The target is a DUF2141 domain-containing protein from Roseobacteraceae: MNKLFALTLFGAVLPLGALAEGVTLTVEGLRNDRGEVLVAVFDQAEAFDRLDFDKVVDFAEIPAHMGQVVHQFRALTSGPYAIFLFHDENSDQDLNFEGTTLLEGLGASGAANSGDDPDFSAASFPSGPVRIKVHYEE

The starting binder is a nanobody (VHH) of 118 residues: QVQLQESGGGLVQAGGSLRLSCAASGTIRRILLMGWYRQAPGKEREFVATITVFGSTNYADSVKGRFTISRDNAKNTVYLQMNSLKPEDTAVYYCAVQKGFSPGSVYWGQGTQVTVSS

Predicted starting complex, target first:
């Protein structure tokens, strides 16, 4: 006797939606806590390949933290998607150059190494998790 | 292989206007910076204007207020609207584009002649 409702099962119920839906973006390799990561999501090859920002299907400004940040695009449940992003360290919402030298970090889905330039086919991923490393020239 | 095609050059009277275009094609993606340079006979090539993929512009002092750079990312095309043209603007105008992180990936067009008569 003493079978309390401590058999209670209170913690057992996880709703089906407790897992992240849509795209879960992990941005890695951030070199400091300054500014934001600006993220553009595409579902069209031509738009991604040309950075036609009029055709993005979603966008985010994520506060930067050294190492990594995570963001969820809950509405992006179909795919395939491709992502372009940069670390806007000075919060001016633009890429900064000295001559032809980019002063800020970039990343794209499918770009594992600095200098990688995947097309949409190579960059695309289904809905779900994606990890993108930021690369800096300086 | 990247191809840059400039157009819109020609002969114009002082005070007139021209609009240059440069379309990039071939194996180029995500053009982060586009620009115009010019070279007059006997002179070194000089900077005229640049525009980032987000639309921020930079101009040489000699053209500020008279020239306007713009771009259409969907078409990989950069434009230079040249107003209030002067004889000293006479030069071959070169389109330049740069992609990604690769500084060695600056590509140059063949140039288009602009001649401003007085």
């Amino acid at each position: 006797m003493n079978k309390l409702f401590a058999l209670t099962l209170f913690g057992a119920v996880l709703p089906l939606g407790a897992l992240a839906e849509g795209v879960t973006l992990t941005v890695e390799g951030l070199r400091n806590d300054r500014g934001e990561v600006l993220v553009a999501v595409f579902d069209q090859a031509e738009a991604f390949d040309r950075l036609d920002f009029d055709k993005v299907v979603d966008f985010a400004e994520i506060p930067a933290h050294m190492g990594q940040v995570v963001h969820q695009f809950r509405a992006l449940t179909s795919g395939p998607y491709a992502i372009f992003l940069f670390h806007d360290e000075n919060s001016d919402q633009d890429l900064n150059f000295e001559g032809t030298t980019l002063l800020e970090g970039l990343g794209a889905s499918g770009a594992a190494n600095s200098g990688d330039d995947p097309d949409f086919s190579a960059a695309s991923f289904p809905s779900g998790p994606v990890r993108i490393k930021v690369h800096y020239e300086e | 292989q990247v191809q840059l095609q400039e157009s819109g050059g020609g002969l114009v009277q002082a005070g007139g206007s021209l609009r240059l275009s440069c379309a990039a094609s071939g194996t180029i993606r995500r053009i982060l910076l586009m620009g115009w340079y010019r070279q007059a006979p006997g002179k070194e090539r000089e900077f005229v204007a640049t525009i980032t993929v987000f639309g921020s512009t930079n101009y040489a002092d000699s053209v500020k207020g008279r020239f306007t750079i713009s771009r259409d990312n969907a078409k990989n095309t950069v434009y230079l609207q040249m107003n209030s043209l002067k004889p000293e603007d006479t030069a071959v105008y070169y389109c330049a584009v740069q992609k990604g992180f690769s500084p060695g990936s600056v590509y140059w067009g063949q140039g288009t002649q602009v001649t401003v008569s007085s």

Residues are numbered sequentially along each chain, not by an antibody scheme. All structures are computed models of the complex, and all binding outcomes are predictions drawn from them, not measurements.

The site on the target mixes hydrophobic residues, including F48, L51, F53, F86, L95, F97 and L106, with the acidic D49, D94 and D117. In the starting model, the binder's CDR1 lies by D49 and D117, its CDR2 by F53 and D94, and its CDR3 by T100, L106 and E137. Each round alters the running best and is compared with it.

## Round 1: L32->F

L32, in CDR1, rests against target L95. Introduced into this binder, L32->F is a predicted setback for binding. The ring reaches target L51, F84 and L106 as well as L95, but binder R30 loses its backbone hydrogen bond with target D49. The extra bulk may nudge the loop out of place.

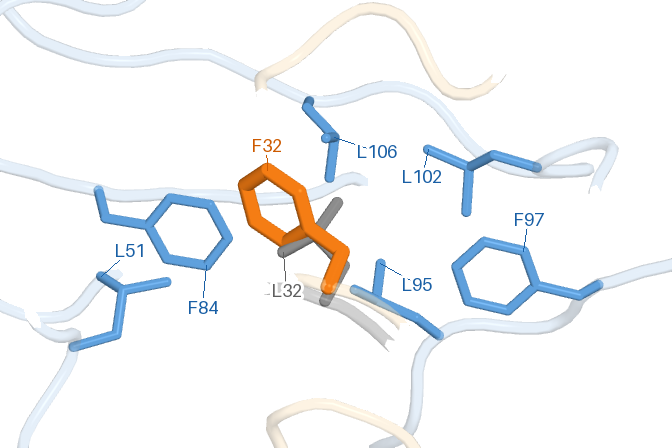
L32->F near target L51, F84, L95 and L106, with the old side chain gray, the new one orange and the target's residues blue. Throughout, dashed lines are the polar contacts of just the one model drawn; the text goes by what most predictions agree on, which may be fewer bonds.

## Round 2: F54->W and F101->W

F54, in CDR2, sits against target F53, F86, D94 and L95, while F101, in CDR3, touches target L106. When these substitutions are modeled together, the complex is severely destabilized. No reliable binding arrangement emerges. Tryptophan may be too large at one or both positions.

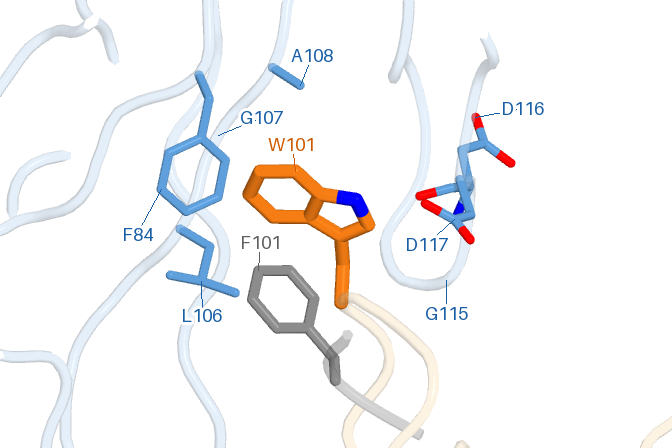
F101->W near target F84, L106, A108 and D117.

## Round 3: F54->N

Here F54 alone changes, trading the ring that meets target F53, F86, D94 and L95 for a small amide. This variant is predicted to bind far worse, and the model cannot place it with confidence. The likely lesson is that this mostly hydrophobic patch needs a nonpolar partner.

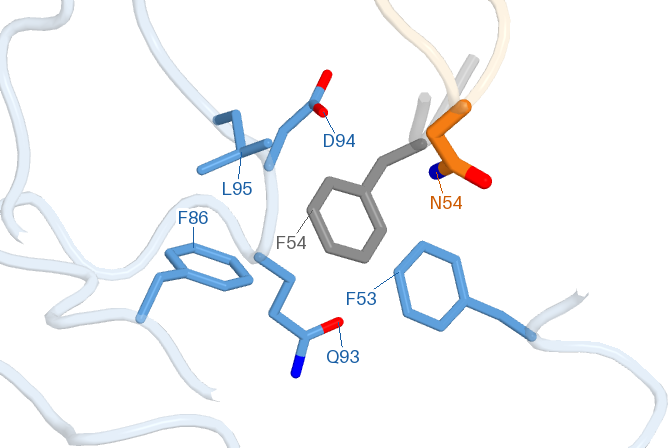
F54->N near target F53, F86, D94 and L95.

## Round 4: R30->W

R30, in CDR1, forms salt bridges with target D49 and D117, hydrogen-bonds to the backbone at D49 and P118, and leans on F48 and L51. For R30->W, predicted affinity is about level. The tryptophan lies against target F84, A108 and D117, and binder L32 picks up target L106. New packing may offset the lost charge pairing. The starting design remains the running best.

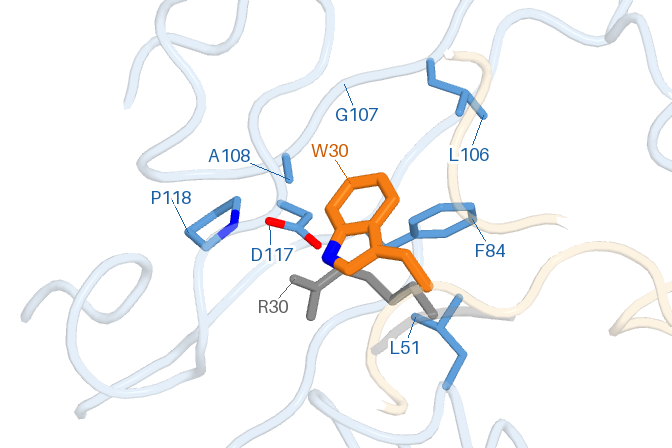
R30->W near target F84, A108 and D117.

## Round 5: T52->N

T52, in CDR2, hydrogen-bonds to target D94 and touches F97. On this prediction, T52->N would make binding stronger. Asparagine keeps those contacts and adds a hydrogen bond to the backbone of target L95, probably because its amide reaches farther than the hydroxyl. Elsewhere, binder Y37 gains a bond to the backbone of target T100. This design becomes the running best.

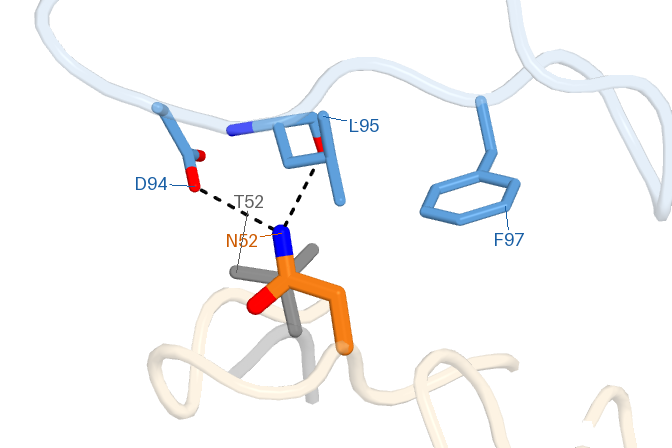
T52->N near target D94, L95 and F97.

## Round 6: F54->D and F101->Y

F54 covers its patch around target F53 and F86. In the running best, F101 nestles among target F48, L51, F84, L106, A108 and P118. Introduced together, F54->D and F101->Y are a major predicted setback. The aspartate retains only target F53 and brings a negative charge close to D94, while the tyrosine touches just A108, D117 and P118. Charge repulsion and a hydroxyl in a greasy pocket could each contribute.

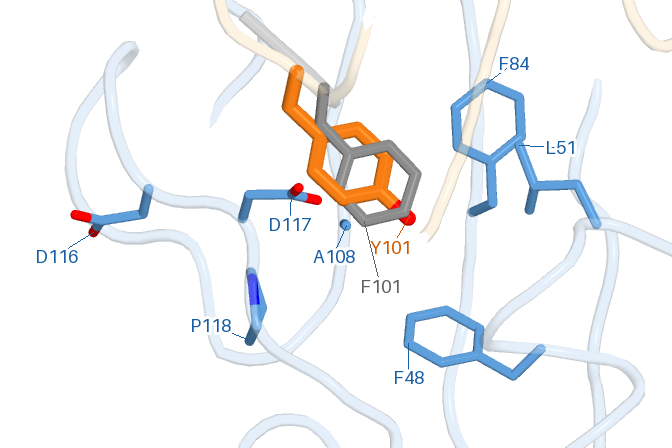
F101->Y near target F48, L51, F84, A108, D117 and P118.

## Round 7: R29->N and S102->N

R29, in CDR1, touches target D49, P118 and D119 and hydrogen-bonds to the backbone of D117. S102, in CDR3, touches target G115. With both substitutions modeled, the complex is essentially unaffected. N29 keeps only target D49, and binder R30 loses its salt bridge there. N102 forms hydrogen bonds with target S114, G115 and H135. Gains and losses may cancel, and neither substitution is kept.

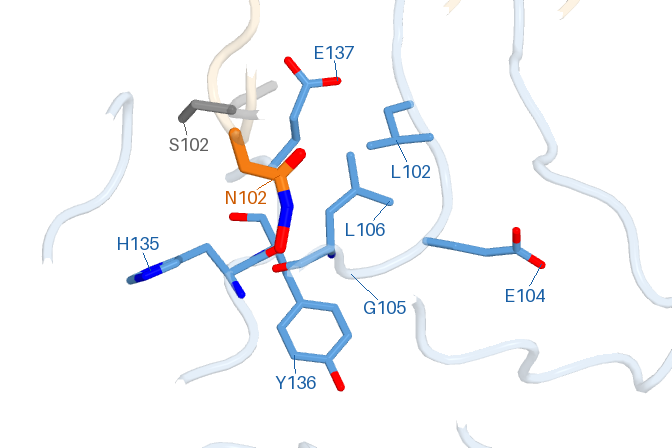
S102->N near target H135, Y136 and E137.

## Round 8: G104->P

G104, in CDR3, only grazes target E137. The G104->P variant is expected to bind about the same. Proline meets target L102, but binder N52 loses target F97 and some hydrogen bonds elsewhere are exchanged for others. The loop seems to accommodate a rigid residue, though the running best is unchanged.

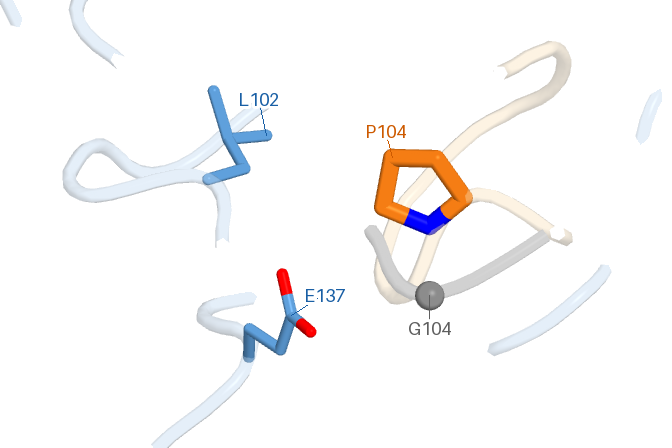
G104->P near target L102 and E137, with the old binder laid onto the new pose.

## Round 9: N52->K and K99->V

N52 hydrogen-bonds to target D94 and the L95 backbone and touches F97, while K99, in CDR3, now just brushes target D117. Combining N52->K with K99->V gives a large loss of predicted affinity, with no dependable model of the complex. Lysine might seem a good match for D94, but it may be too long for this spot. Removing the charge near D117 could also matter.

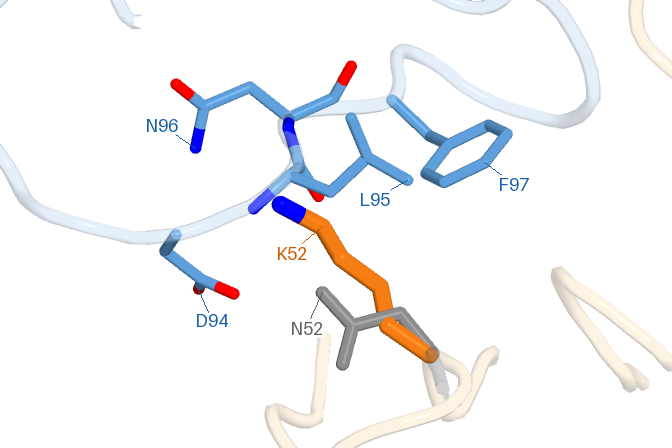
N52->K near target D94, L95 and F97, with the variant laid onto the earlier design's pose.

## Round 10: R30->Y and S56->G

R30 pairs with target D49 and D117 and bonds to the nearby target backbone. S56, in CDR2, hydrogen-bonds to target D94. On this prediction, R30->Y with S56->G would make binding much weaker. The tyrosine packs broadly, including against target F48, L51 and F84, but cannot form salt bridges, and glycine scarcely reaches D94. Since tryptophan is tolerated at position 30, the missing serine hydroxyl is a reasonable suspect, though it is not tested alone.

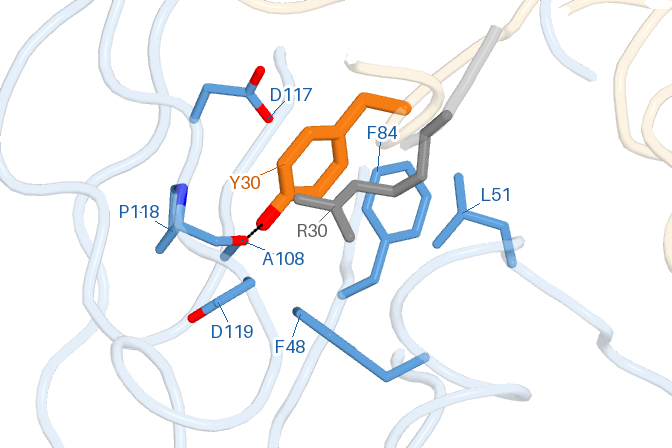
R30->Y near target F48, L51, F84, D117 and P118.

## Round 11: R30->S and N52->F

These substitutions shorten R30, the partner of target D49 and D117, and put a ring in place of the N52 amide that bonds to target D94 and L95. In this binder, the pair is a severe predicted setback, and no trustworthy pose is found. Phenylalanine's side chain cannot supply those hydrogen bonds and may crowd the site, but this round cannot separate its effect from the serine's.

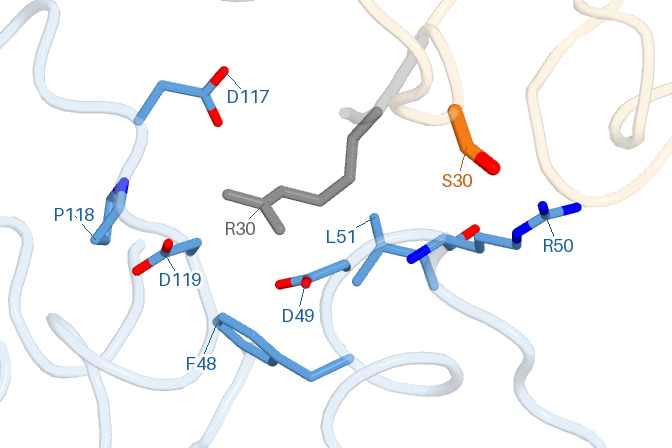
R30->S near target D49, D117 and P118, with the variant laid onto the earlier design's pose.

## Round 12: R29->N and G104->P

R29 lies along target D49 and the stretch from D117 to D119, and G104 is at the fringe of target E137. When R29->N and G104->P are modeled together, the complex is stabilized. N29 touches only target D49, but binder R30 gains contacts with D117 and D119, and P104 rests on target L102 and L106. Each substitution has appeared in a neutral round, so the benefit may depend on both loops settling together. The pair is carried into the new running best.

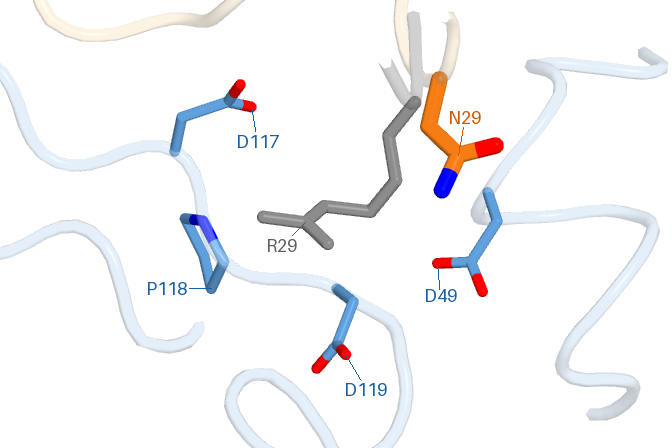
R29->N near target D49, D117, P118 and D119.

## Round 13: N52->H

N52 still hydrogen-bonds to target D94 and the backbone of L95. The N52->H variant is predicted to bind far worse. Histidine preserves those bonds and also packs against target D94 and F97, so local contacts do not explain the drop. Binder L32 loses target L95 and binder F101 loses target L51, hinting that the larger ring shifts the whole fit.

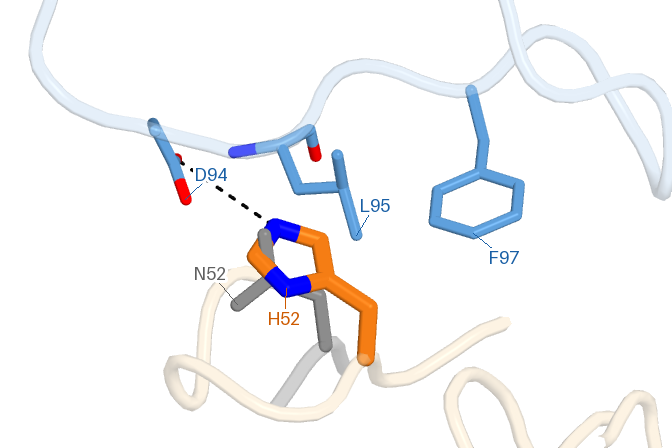
N52->H near target D94, L95 and F97.

## Round 14: P104->V

P104 rests on target L102 and L106. For P104->V, predicted affinity falls. Valine makes no lasting contact with the target, and binder F101 and S102 lose target L51 and S114, respectively. Hydrophobicity alone seems insufficient here; proline may hold the loop in a shape that brings it against the leucines.

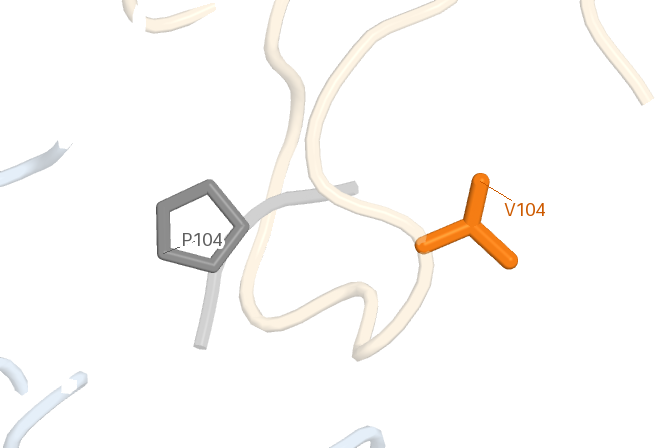
P104->V with the old binder laid onto the new pose and no target residue close enough to draw.

## Round 15: R30->S and Q98->L

R30 bridges to target D49 and D117 and touches F48, L51 and D119. Q98, in CDR3, packs against target F97 and T100 and bonds to the T100 backbone. On this prediction, R30->S with Q98->L would make binding stronger. S30 keeps the backbone bond with target D49 and hydrogen-bonds to D117, while binder N29 gains hydrogen bonds to D117 and P118. L98 offers target F97 a nonpolar surface.

The smaller serine may let CDR1 sit closer, though neither substitution can take sole credit. The result also points toward N52->F as the problem in round 11. This design becomes the running best.

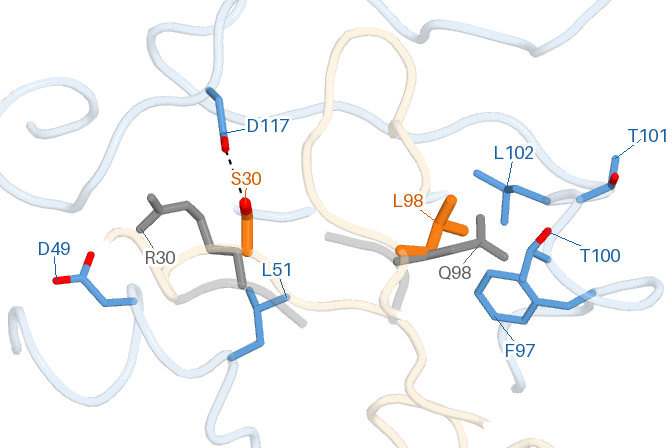
R30->S and Q98->L near target D49, D117, F97 and T100.

## Round 16: S102->N and V106->S

S102 bonds to the target backbone at G115 and D116 and touches H135. Binder V106, in CDR3, rests on target T100. Introduced together, S102->N and V106->S are predicted to be neutral. N102 keeps the G115 bond and forms others to target A111, N113 and H135, while S106 largely lets go of T100. The changes may offset each other, or both may matter little. Neither is kept.

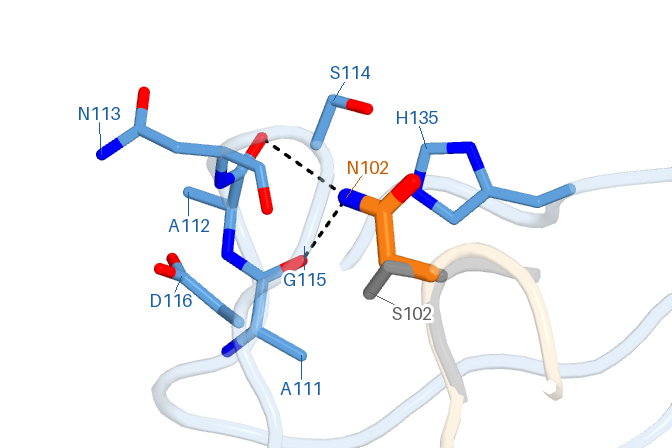
S102->N near target A111, N113, G115 and H135.

## Round 17: I28->K and L32->H

I28, in CDR1, makes only glancing contact with target D49, and L32 now lies against target F84 and L106. When I28->K and L32->H are modeled, the complex is strongly destabilized. K28 forms a salt bridge with target D117, but binder S30 loses its bond to that residue and binder N29 loses its bond to P118. H32 leaves its hydrophobic partners for target L102 and E137. The new polar contacts probably come at the cost of a well-seated CDR1.

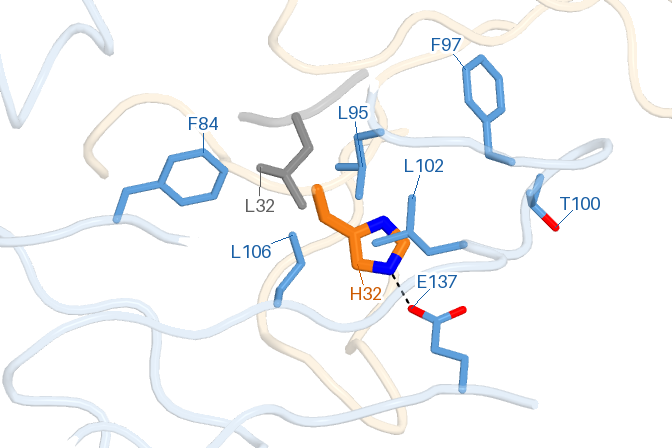
L32->H near target F84, L102, L106 and E137.

## The resulting design

The best design overall is that of round 15, carrying R29->N, R30->S, T52->N, Q98->L and G104->P. Its modeled interface is confident, and it is predicted to bind far better than the start.

Its sequence is: QVQLQESGGGLVQAGGSLRLSCAASGTINSILLMGWYRQAPGKEREFVATINVFGSTNYADSVKGRFTISRDNAKNTVYLQMNSLKPEDTAVYYCAVLKGFSPPSVYWGQGTQVTVSS

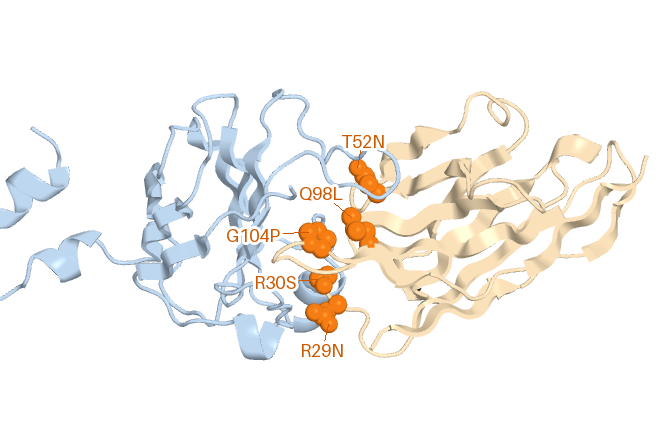
The whole final complex, with the target pale blue, the binder pale orange and the side chains that differ from the start as orange spheres.

## What this target wants

The predictions favor hydrophobic anchors flanked by compact polar residues. Binder F54 covers target F53, F86 and L95, and every variant that replaces it fares far worse. Binder F101 occupies the pocket lined by target F48, L51, F84 and L106; keeping it is the safer choice, although its replacements are tested only alongside changes to F54. Leucine suits position 32, where phenylalanine and, in combination, histidine both accompany predicted losses.

At target D94, the models favor asparagine at binder position 52, with S56 supplying a neighboring hydroxyl. Near target D49 and D117, the small polar N29 and S30 serve well without the original arginines, while binder K99 retains a salt bridge to D117. In CDR3, the preferred combination has leucine at 98 against target F97 and proline at 104 against target L102. Position 102 appears to accept serine or asparagine.

The predictions argue against polar or acidic residues at 54, anything larger than asparagine at 52, and changes that win local contacts while unseating their neighbors.